Student: The target is a DUF6993 domain-containing protein from Microbacteriaceae, possibly a single domain of it: MVANGTAEQEKPFFDQVNGKLFASNGSANGRDIIDNLVASGFVKADMQVTPDKTSIGGNADSILFSVKIGDSCLLGQHGGAGYESSVQKALANGTCLIGKTRPIDW

The starting binder is an antibody Fv: VH: EVQLVESGGGLVQPGGSLRLSCAASGFFSNHVAIHWVRQAPGKGLEWVARINVVLNIERYADSVKGRFTISADTSKNTAYLQMNSLRAEDTAVYYCSRMDYGGKGKTSVWGQGTLVTVSS VL: DIQMTQSPSSLSASVGDRVTITCRASQDIGNRLAWYQQKPGKAPKLLIYSASNLQSGVPSRFSGSRSGTDFTLTISSLQPEDFATYYCQQYGTFELTFGQGTKVEIK

Folding the sequences together gives this model.
């Protein structure tokens, strides 16, 4: 991990951390993803994650998650087709994810 | 319920360009990837391109890499396929599709298709 | 790149027959395989996802199964409305692949 690194500098480590989780637990839920990132040194207060379940109660097709670093966001998505990530500028409102997120309250 | 409508097909000369649109009647969600799939007359289905609309990650079939560009405008709930350097073998009906094979409920949405003809 | 080998390319059958169509993936894709039906001039219609899950509104005579990298679509009792071309499609990667298609004709 690069201490105080930019989102671009942190992306290889972010991908390594997530890749290890999904290789060992292909069904990792949002809590598993956030807890793994925290254990790896990312700041929990800067994170967002989408719900595990859709509004009708079925399992979500994938989970999106993010870590804000400065004015940029490390974005990840994991689901049945696998894992992808990117670095994007933060949204105008200062957050990383469009749409519904769940509270990270644990 | 999301509905998809393609537009922008037509007749174009080889080497020309065309831009297809895929308008969604519903809201794009953070969980949606949009695909383009084409079908040449009398032939099977061929996947062309995919965009992850949140991550802004694009994937392309080898047959179109370097010539086609997929994009999305989430504020307009619309995806696009910019087709450059068109060839006769690009002649096909082009479908856009949301393929969502997780969970319960609707797992696949397809448009009606738009015809692209590349001919001298 | 994952190749999907679909067979047969066409078949003829009578109303009431049991019809079996197969796809083989060139590598492990788990259960991430879909079956589509397409009638002339129409967009493809999803029948089966996750190898064996029947899409809502699809008749129960359609079923899917998996054995390793071999996948099968079965129509237990062919009906006149089942005249169509059928495609398998893998989604085990982000770069999708279709089988070549199977045209089902009724005699």
């Amino acid at each position: 991990m690069v201490a105080n690194g930019t989102a671009e500098q942190e992306k290889p480590f972010f991908d390594q951390v997530n890749g290890k989780l999904f290789a060992s637990n292909g069904s990792a839920n949002g809590r598993d993803i956030i807890d793994n990132l925290v254990a790896s040194g990312f700041v929990k207060a800067d994170m967002q994650v989408t719900p595990d379940k859709t509004s009708i109660g079925g399992n979500a097709d994938s989970i999106l998650f993010s870590v804000k670093i400065g004015d940029s966001c490390l974005l990840g998505q994991h689901g049945g087709a696998g894992y992808e990530s990117s670095v994007q500028k933060a949204l105008a409102n200062g957050t990383c994810l469009i749409g519904k997120t769940r509270p990270i309250d644990w | 319920e999301v509905q998809l409508v393609e537009s922008g097909g037509g007749l174009v000369q080889p080497g020309g360009s065309l831009r297809l649109s895929c308008a969604a009647s519903g809201f794009f969600s953070n969980h949606v990837a949009i695909h383009w799939v084409r079908q040449a007359p009398g032939k099977g289905l061929e996947w062309v391109a995919r965009i992850n609309v949140v991550l802004n990650i694009e994937r392309y079939a080898d047959s179109v890499k370097g010539r086609f560009t997929i994009s999305a405008d989430t504020s307009k709930n619309t995806a696009y396929l910019q087709m450059n350097s068109l060839r006769a073998e690009d002649t096909a009906v082009y479908y856009c599709s949301r393929m969502d094979y997780g969970g319960k409920g609707k797992t696949s949405v397809w448009g009606q298709g738009t015809l692209v003809t590349v001919s001298s | 790149d994952i190749q999907m080998t679909q067979s047969p390319s066409s078949l003829s059958a009578s109303v009431g027959d049991r019809v079996t169509i197969t796809c083989r993936a060139s590598q492990d894709i788990g259960n991430r395989l879909a079956w589509y039906q397409q009638k002339p001039g129409k967009a493809p219609k999803l029948l089966i996802y996750s190898a064996s899950n029947l899409q809502s509104g699809v008749p129960s005579r359609f079923s899917g199964s998996r054995s390793g990298t071999d996948f099968t679509l079965t129509i237990s009792s062919l009906q006149p409305e089942d005249f169509a071309t059928y495609y398998c499609q893998q989604y085990g990667t982000f770069e999708l692949t279709f089988g070549q298609g199977t045209k089902v004709e009724i005699k």

What is the site like?

Tutor: It spans target strands bearing L64, L75, Q77 and E84, and loops around D61, G80 and I98. Binder residues carry VH or VL, numbered sequentially along each chain; unlabelled residues are the target's. All structures and binding outcomes here are computed, not measured.

Student: What does VH G103E do?

Tutor: The glycine, in CDR-H3, only grazes N59. With glutamate the modelled interaction gets stronger, and the change is kept. The new side chain just brushes T54 and S55, but VH D100 no longer sits close to D61, so relief of charge repulsion may contribute.

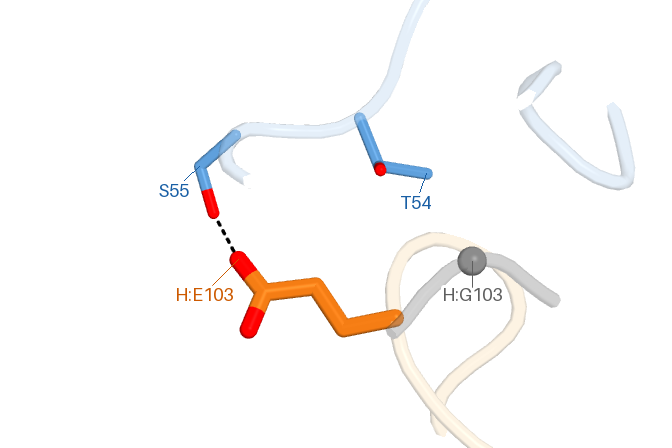
VH G103E near T54 and S55, with the old residue gray, the new one orange and target residues blue. The close-ups each come from a single predicted structure, whose polar contacts are dashed; only those that persist from model to model count as bonds in the text.

Student: And VH F27L/F28Y/Y101R?

Tutor: VH F27 has no stable contact, VH F28 skims I98, and VH Y101 rests against D61, their backbones hydrogen-bonded. This mutant is level with the best design so far and is set aside. The replacements behave much like the originals, with arginine keeping a backbone bond to D61, which may explain the tie.

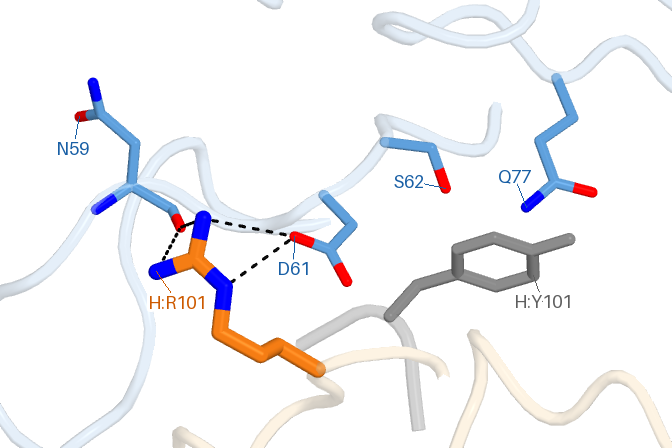
VH Y101R with N59, D61, S62 and Q77.

Student: What about VH S29I/N30L/H31D?

Tutor: In CDR-H1, VH S29 grazes I98 and VH H31 leans on L64. VH N30 lies along L97, I98 and G99, hydrogen-bonding to that loop's backbone. The modelled interaction gets far weaker. The pose shifts, and of the new residues only leucine holds a contact, with I98. Its side chain cannot hydrogen-bond, a plausible cause, though the three changes cannot be separated.

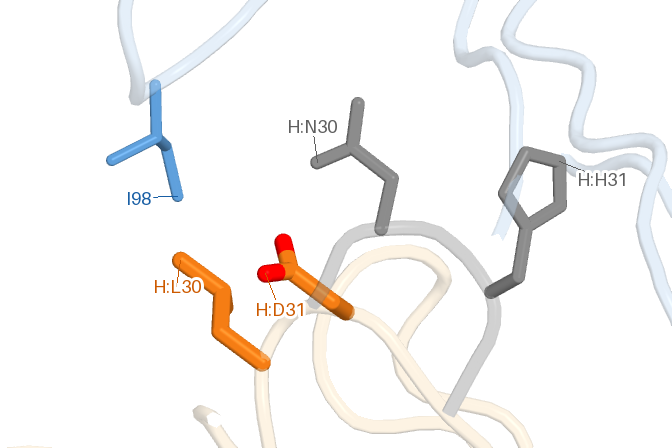
VH N30L/H31D beside I98.

Student: How does VH H31D/L55M with VL R32Y fare?

Tutor: VH H31 touches L64. VH L55 sits against L75, E84 and S85, its backbone bonded to S86 and Q88. VL R32 meets G80 and forms a salt bridge with D61. By the score, this mutant is inferior. Methionine keeps the leucine's contacts, but aspartate hardly reaches L64 and tyrosine gives up the salt bridge. Either loss could matter.

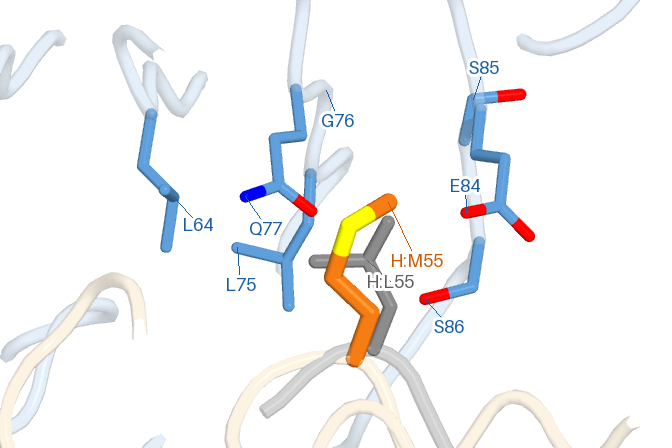
VH L55M among L64, L75, Q77 and E84.

Student: What happens with VH V54F?

Tutor: This CDR-H2 valine nestles against L64 and I98. Phenylalanine weakens the modelled interaction. It keeps I98 but loses L64, and VH N30 lets go of G99, suggesting that the ring is too bulky for this hydrophobic spot.

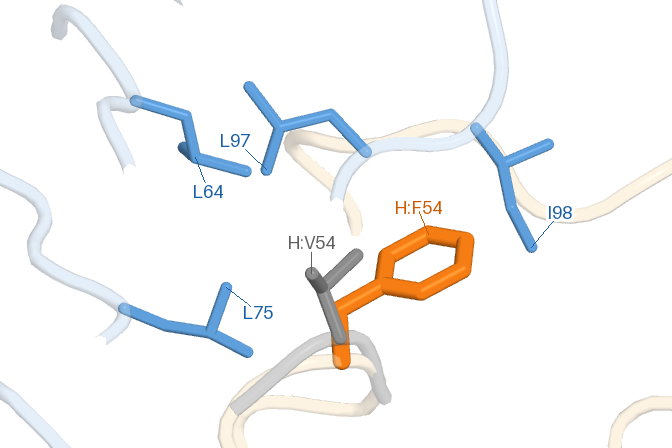
VH V54F with L64, L75, L97 and I98.

Student: And VH K104Y?

Tutor: The lysine, in CDR-H3, makes no lasting contact. The mutant is superior by the score and becomes the best design so far. Tyrosine lies against I56, so its ring probably covers nonpolar surface that the flexible lysine leaves exposed.

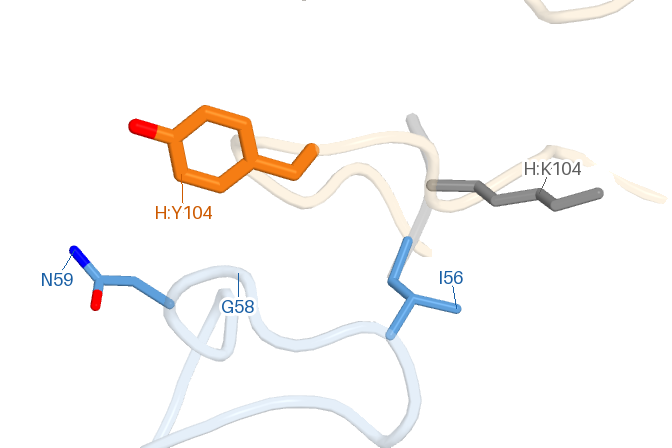
VH K104Y near I56, G58 and N59.

Student: What does VH S29I/N30L/H31D do on this new background?

Tutor: Here VH S29 brushes I98, VH N30 hydrogen-bonds to the backbone of I98 and K100, and VH H31 bonds to S62 while touching L64. Again the modelled interaction is much weaker. Those hydrogen bonds vanish, leaving leucine against I98 and aspartate only skimming I98 and G99. The original loop's polar contacts seem important, although no single change can be blamed.

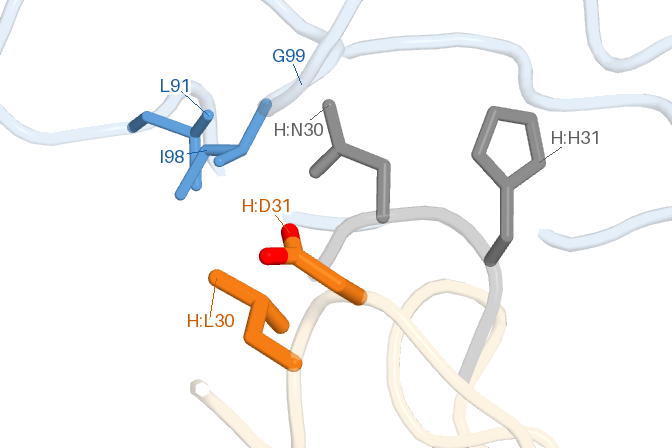
VH N30L/H31D with L91, I98 and G99.

Student: What about VH F27L/N56R/G102V?

Tutor: VH F27 still has no stable contact, while VH N56 grazes Q88 and VH G102 grazes D61. The modelled interaction strengthens, and all three changes carry forward. Arginine settles against Q88. Valine fits against T54 and A60 and makes a backbone-to-backbone hydrogen bond with D61, while neighbouring VH Y101 reaches Q77. Closer packing probably helps, but the credit belongs to the set.

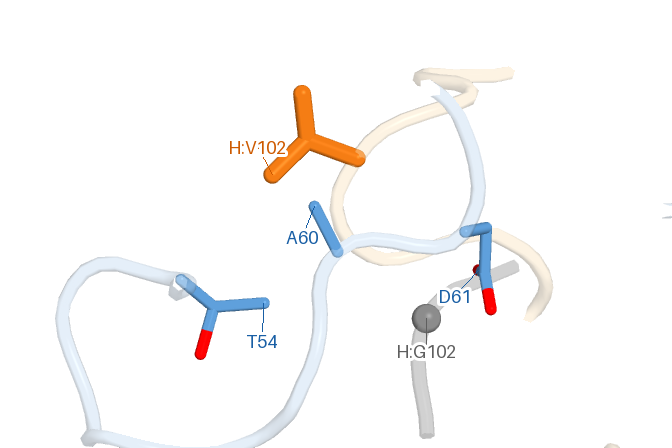
VH G102V with T54, A60 and D61.

Student: And VL R32Y by itself?

Tutor: In the best design so far, this CDR-L1 arginine rests on G80 without the earlier salt bridge. The result is essentially unchanged, so arginine stays. Tyrosine also rests on G80, which suggests that this contact needs no charge.

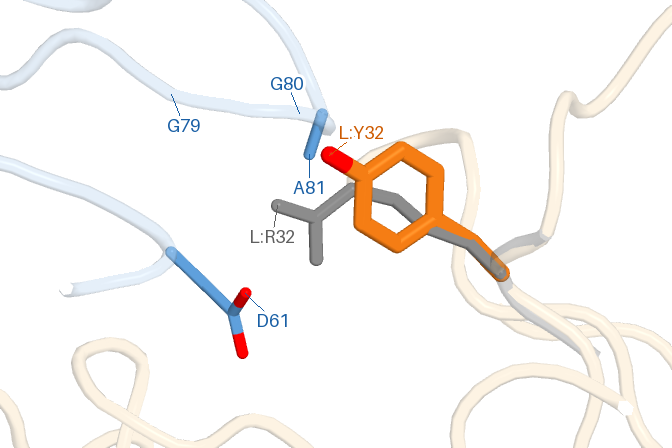
VL R32Y near D61, G79, G80 and A81.

Student: How does VH L55I compare?

Tutor: The leucine now contacts L64, L75, E84 and S85. Its isomer is inferior by the score. Isoleucine keeps the backbone bonds to S86 and Q88 and meets Q77, but loses L75 and E84. Branching nearer the backbone apparently suits this surface less well.

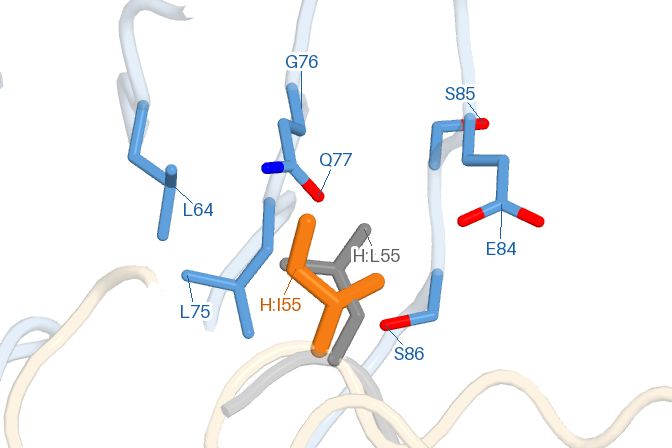
VH L55I among L64, L75, Q77, E84 and S85.

Student: What does VH N52L do?

Tutor: This CDR-H2 asparagine hydrogen-bonds to Q77. The modelled interaction gets weaker with leucine, which makes only glancing contact with Q77 and E84. The two side chains are similar in size, so the missing amide is the likely cause.

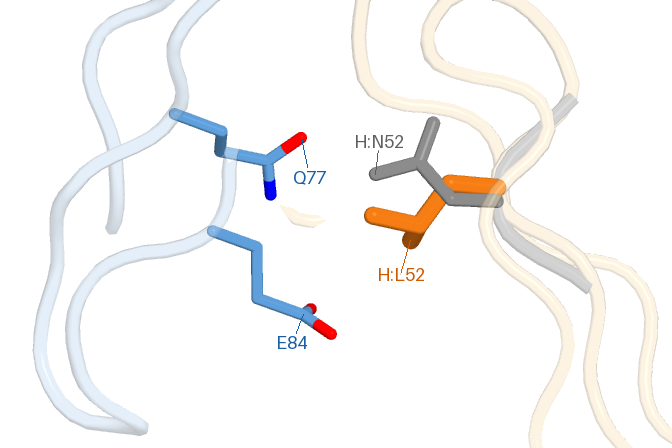
VH N52L beside Q77 and E84.

Student: And VL G92F?

Tutor: The glycine, in CDR-L3, lightly touches G80 and A81. This mutant comes out inferior by the score. The ring touches the same residues just as lightly, and VH Y101 loses Q77, but the contacts offer no clear explanation.

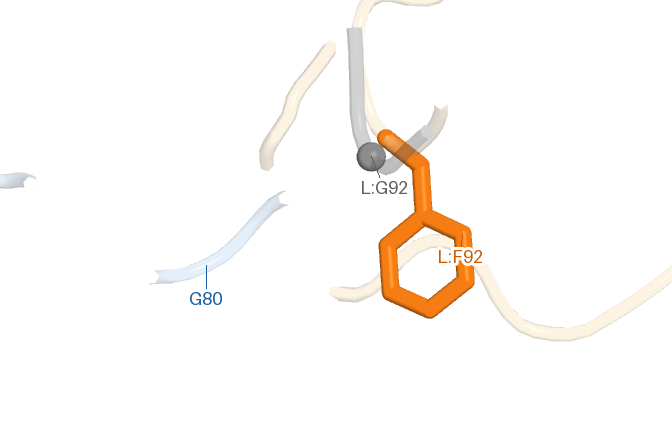
VL G92F beside G80.

Student: What about VL G92R?

Tutor: It replaces the same glycine near G80 and A81. The modelled interaction holds about steady, and glycine stays. Arginine adds a hydrogen bond to the G80 backbone for no evident gain. Since a long side chain is tolerated, size alone seems not to explain the phenylalanine result.

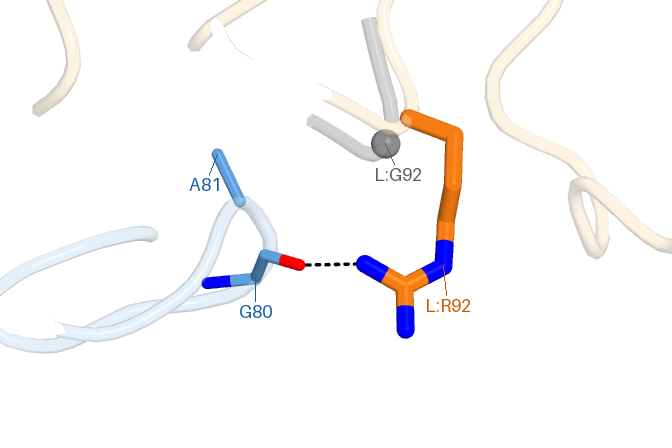
VL G92R with G80 and A81.

Student: How does VH L55Q fare?

Tutor: This is the leucine lying across L64, L75, E84 and S85. By the score, the mutant is far inferior. Glutamine keeps L64 and the backbone bonds, and even hydrogen-bonds to Q77, but loses L75, E84 and S85. As with isoleucine, lost packing probably matters, and placing an amide beside target leucines may add a desolvation cost.

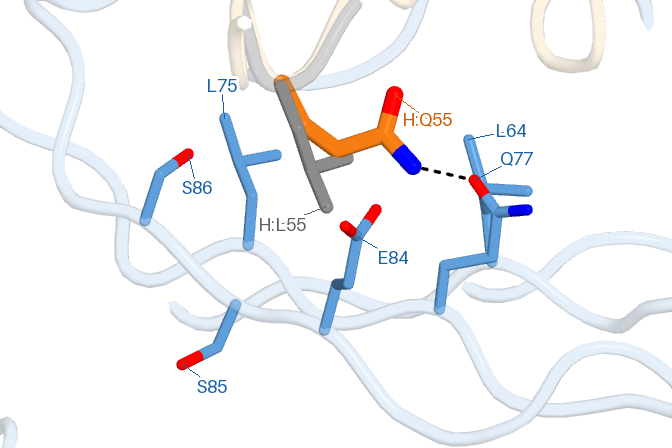
VH L55Q among L64, L75, Q77, E84 and S85.

Student: And VH R56Q?

Tutor: The arginine lies against Q88. The two designs are comparable by the score, so arginine remains. Glutamine makes the same contact, suggesting that positive charge is dispensable here.

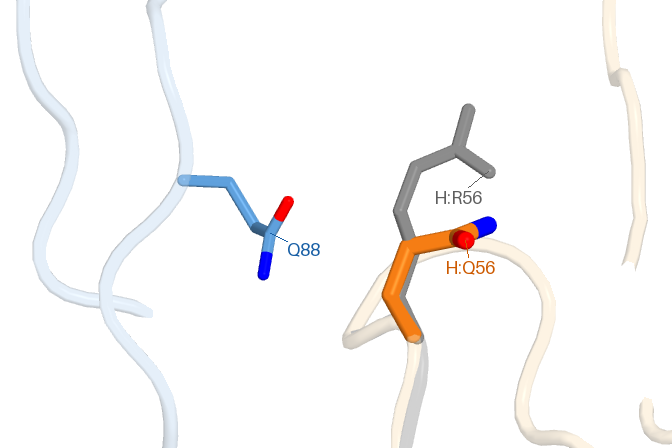
VH R56Q beside Q88.

Student: What happens with VL F94H?

Tutor: This CDR-L3 phenylalanine covers A81, G82, Y83 and E84. Histidine makes the modelled interaction weaker. It gains a hydrogen bond to E84 but loses G82 and Y83, so the larger, nonpolar ring's coverage appears to be worth more.

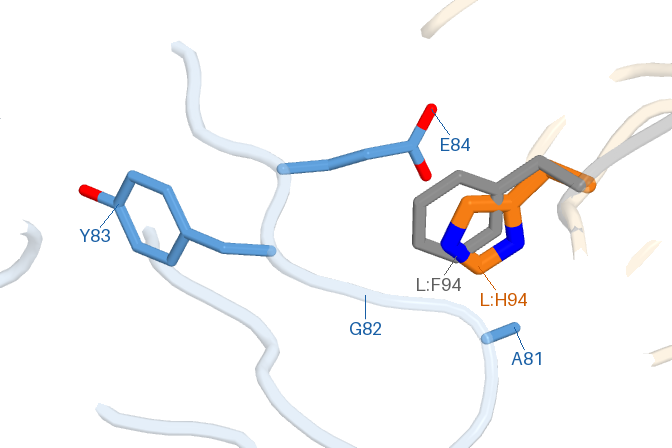
VL F94H with A81, G82, Y83 and E84.

Student: Which design is best overall?

Tutor: The one carrying VH F27L/N56R/G102V/G103E/K104Y, with VL unchanged. It is far superior to the start by the score, and its interface is predicted with confidence: VH: EVQLVESGGGLVQPGGSLRLSCAASGLFSNHVAIHWVRQAPGKGLEWVARINVVLRIERYADSVKGRFTISADTSKNTAYLQMNSLRAEDTAVYYCSRMDYVEYGKTSVWGQGTLVTVSS VL: DIQMTQSPSSLSASVGDRVTITCRASQDIGNRLAWYQQKPGKAPKLLIYSASNLQSGVPSRFSGSRSGTDFTLTISSLQPEDFATYYCQQYGTFELTFGQGTKVEIK

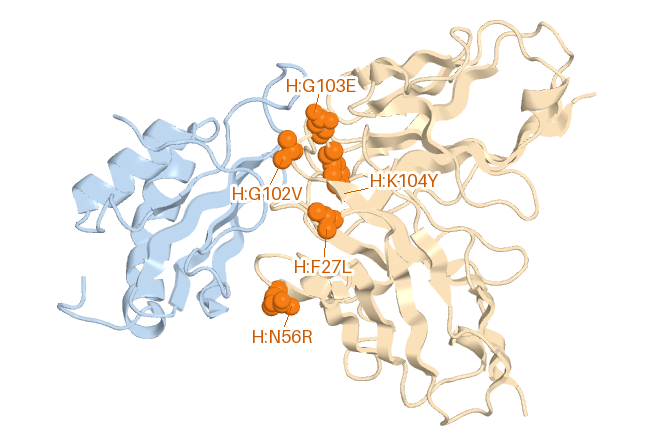
The whole complex, with the target pale blue, the binder pale orange and side chains that differ from the start as orange spheres.

Student: So what does this target want from a binder?

Tutor: The predictions favor closely fitted nonpolar side chains on the strands: valine at VH 54 against L64, leucine at VH 55 reaching L75, and phenylalanine at VL 94 across A81 to E84. Around them they favor polar partners, with VH N52 bonding to Q77 and, judged as a group, the original CDR-H1 stretch, where VH N30 holds the I98 loop's backbone and VH H31 meets T50 and L64. VH R50 and VH R59 form salt bridges with E84, though no mutant tests them.

In CDR-H3 they favor engaging the loop from T54 to D61. In the finished design VH V102, which arrives with other changes, contacts T54 and A60, VH E103 hydrogen-bonds to T54, and VH Y104 lies against D61. VH 56 and VL 32 each tolerate an uncharged replacement.

They disfavor phenylalanine at VH 54 or VL 92, isoleucine or glutamine at VH 55, and leucine in place of a hydrogen-bonding asparagine. At VH 55 and VL 94, a new hydrogen bond is not predicted to make up for lost packing.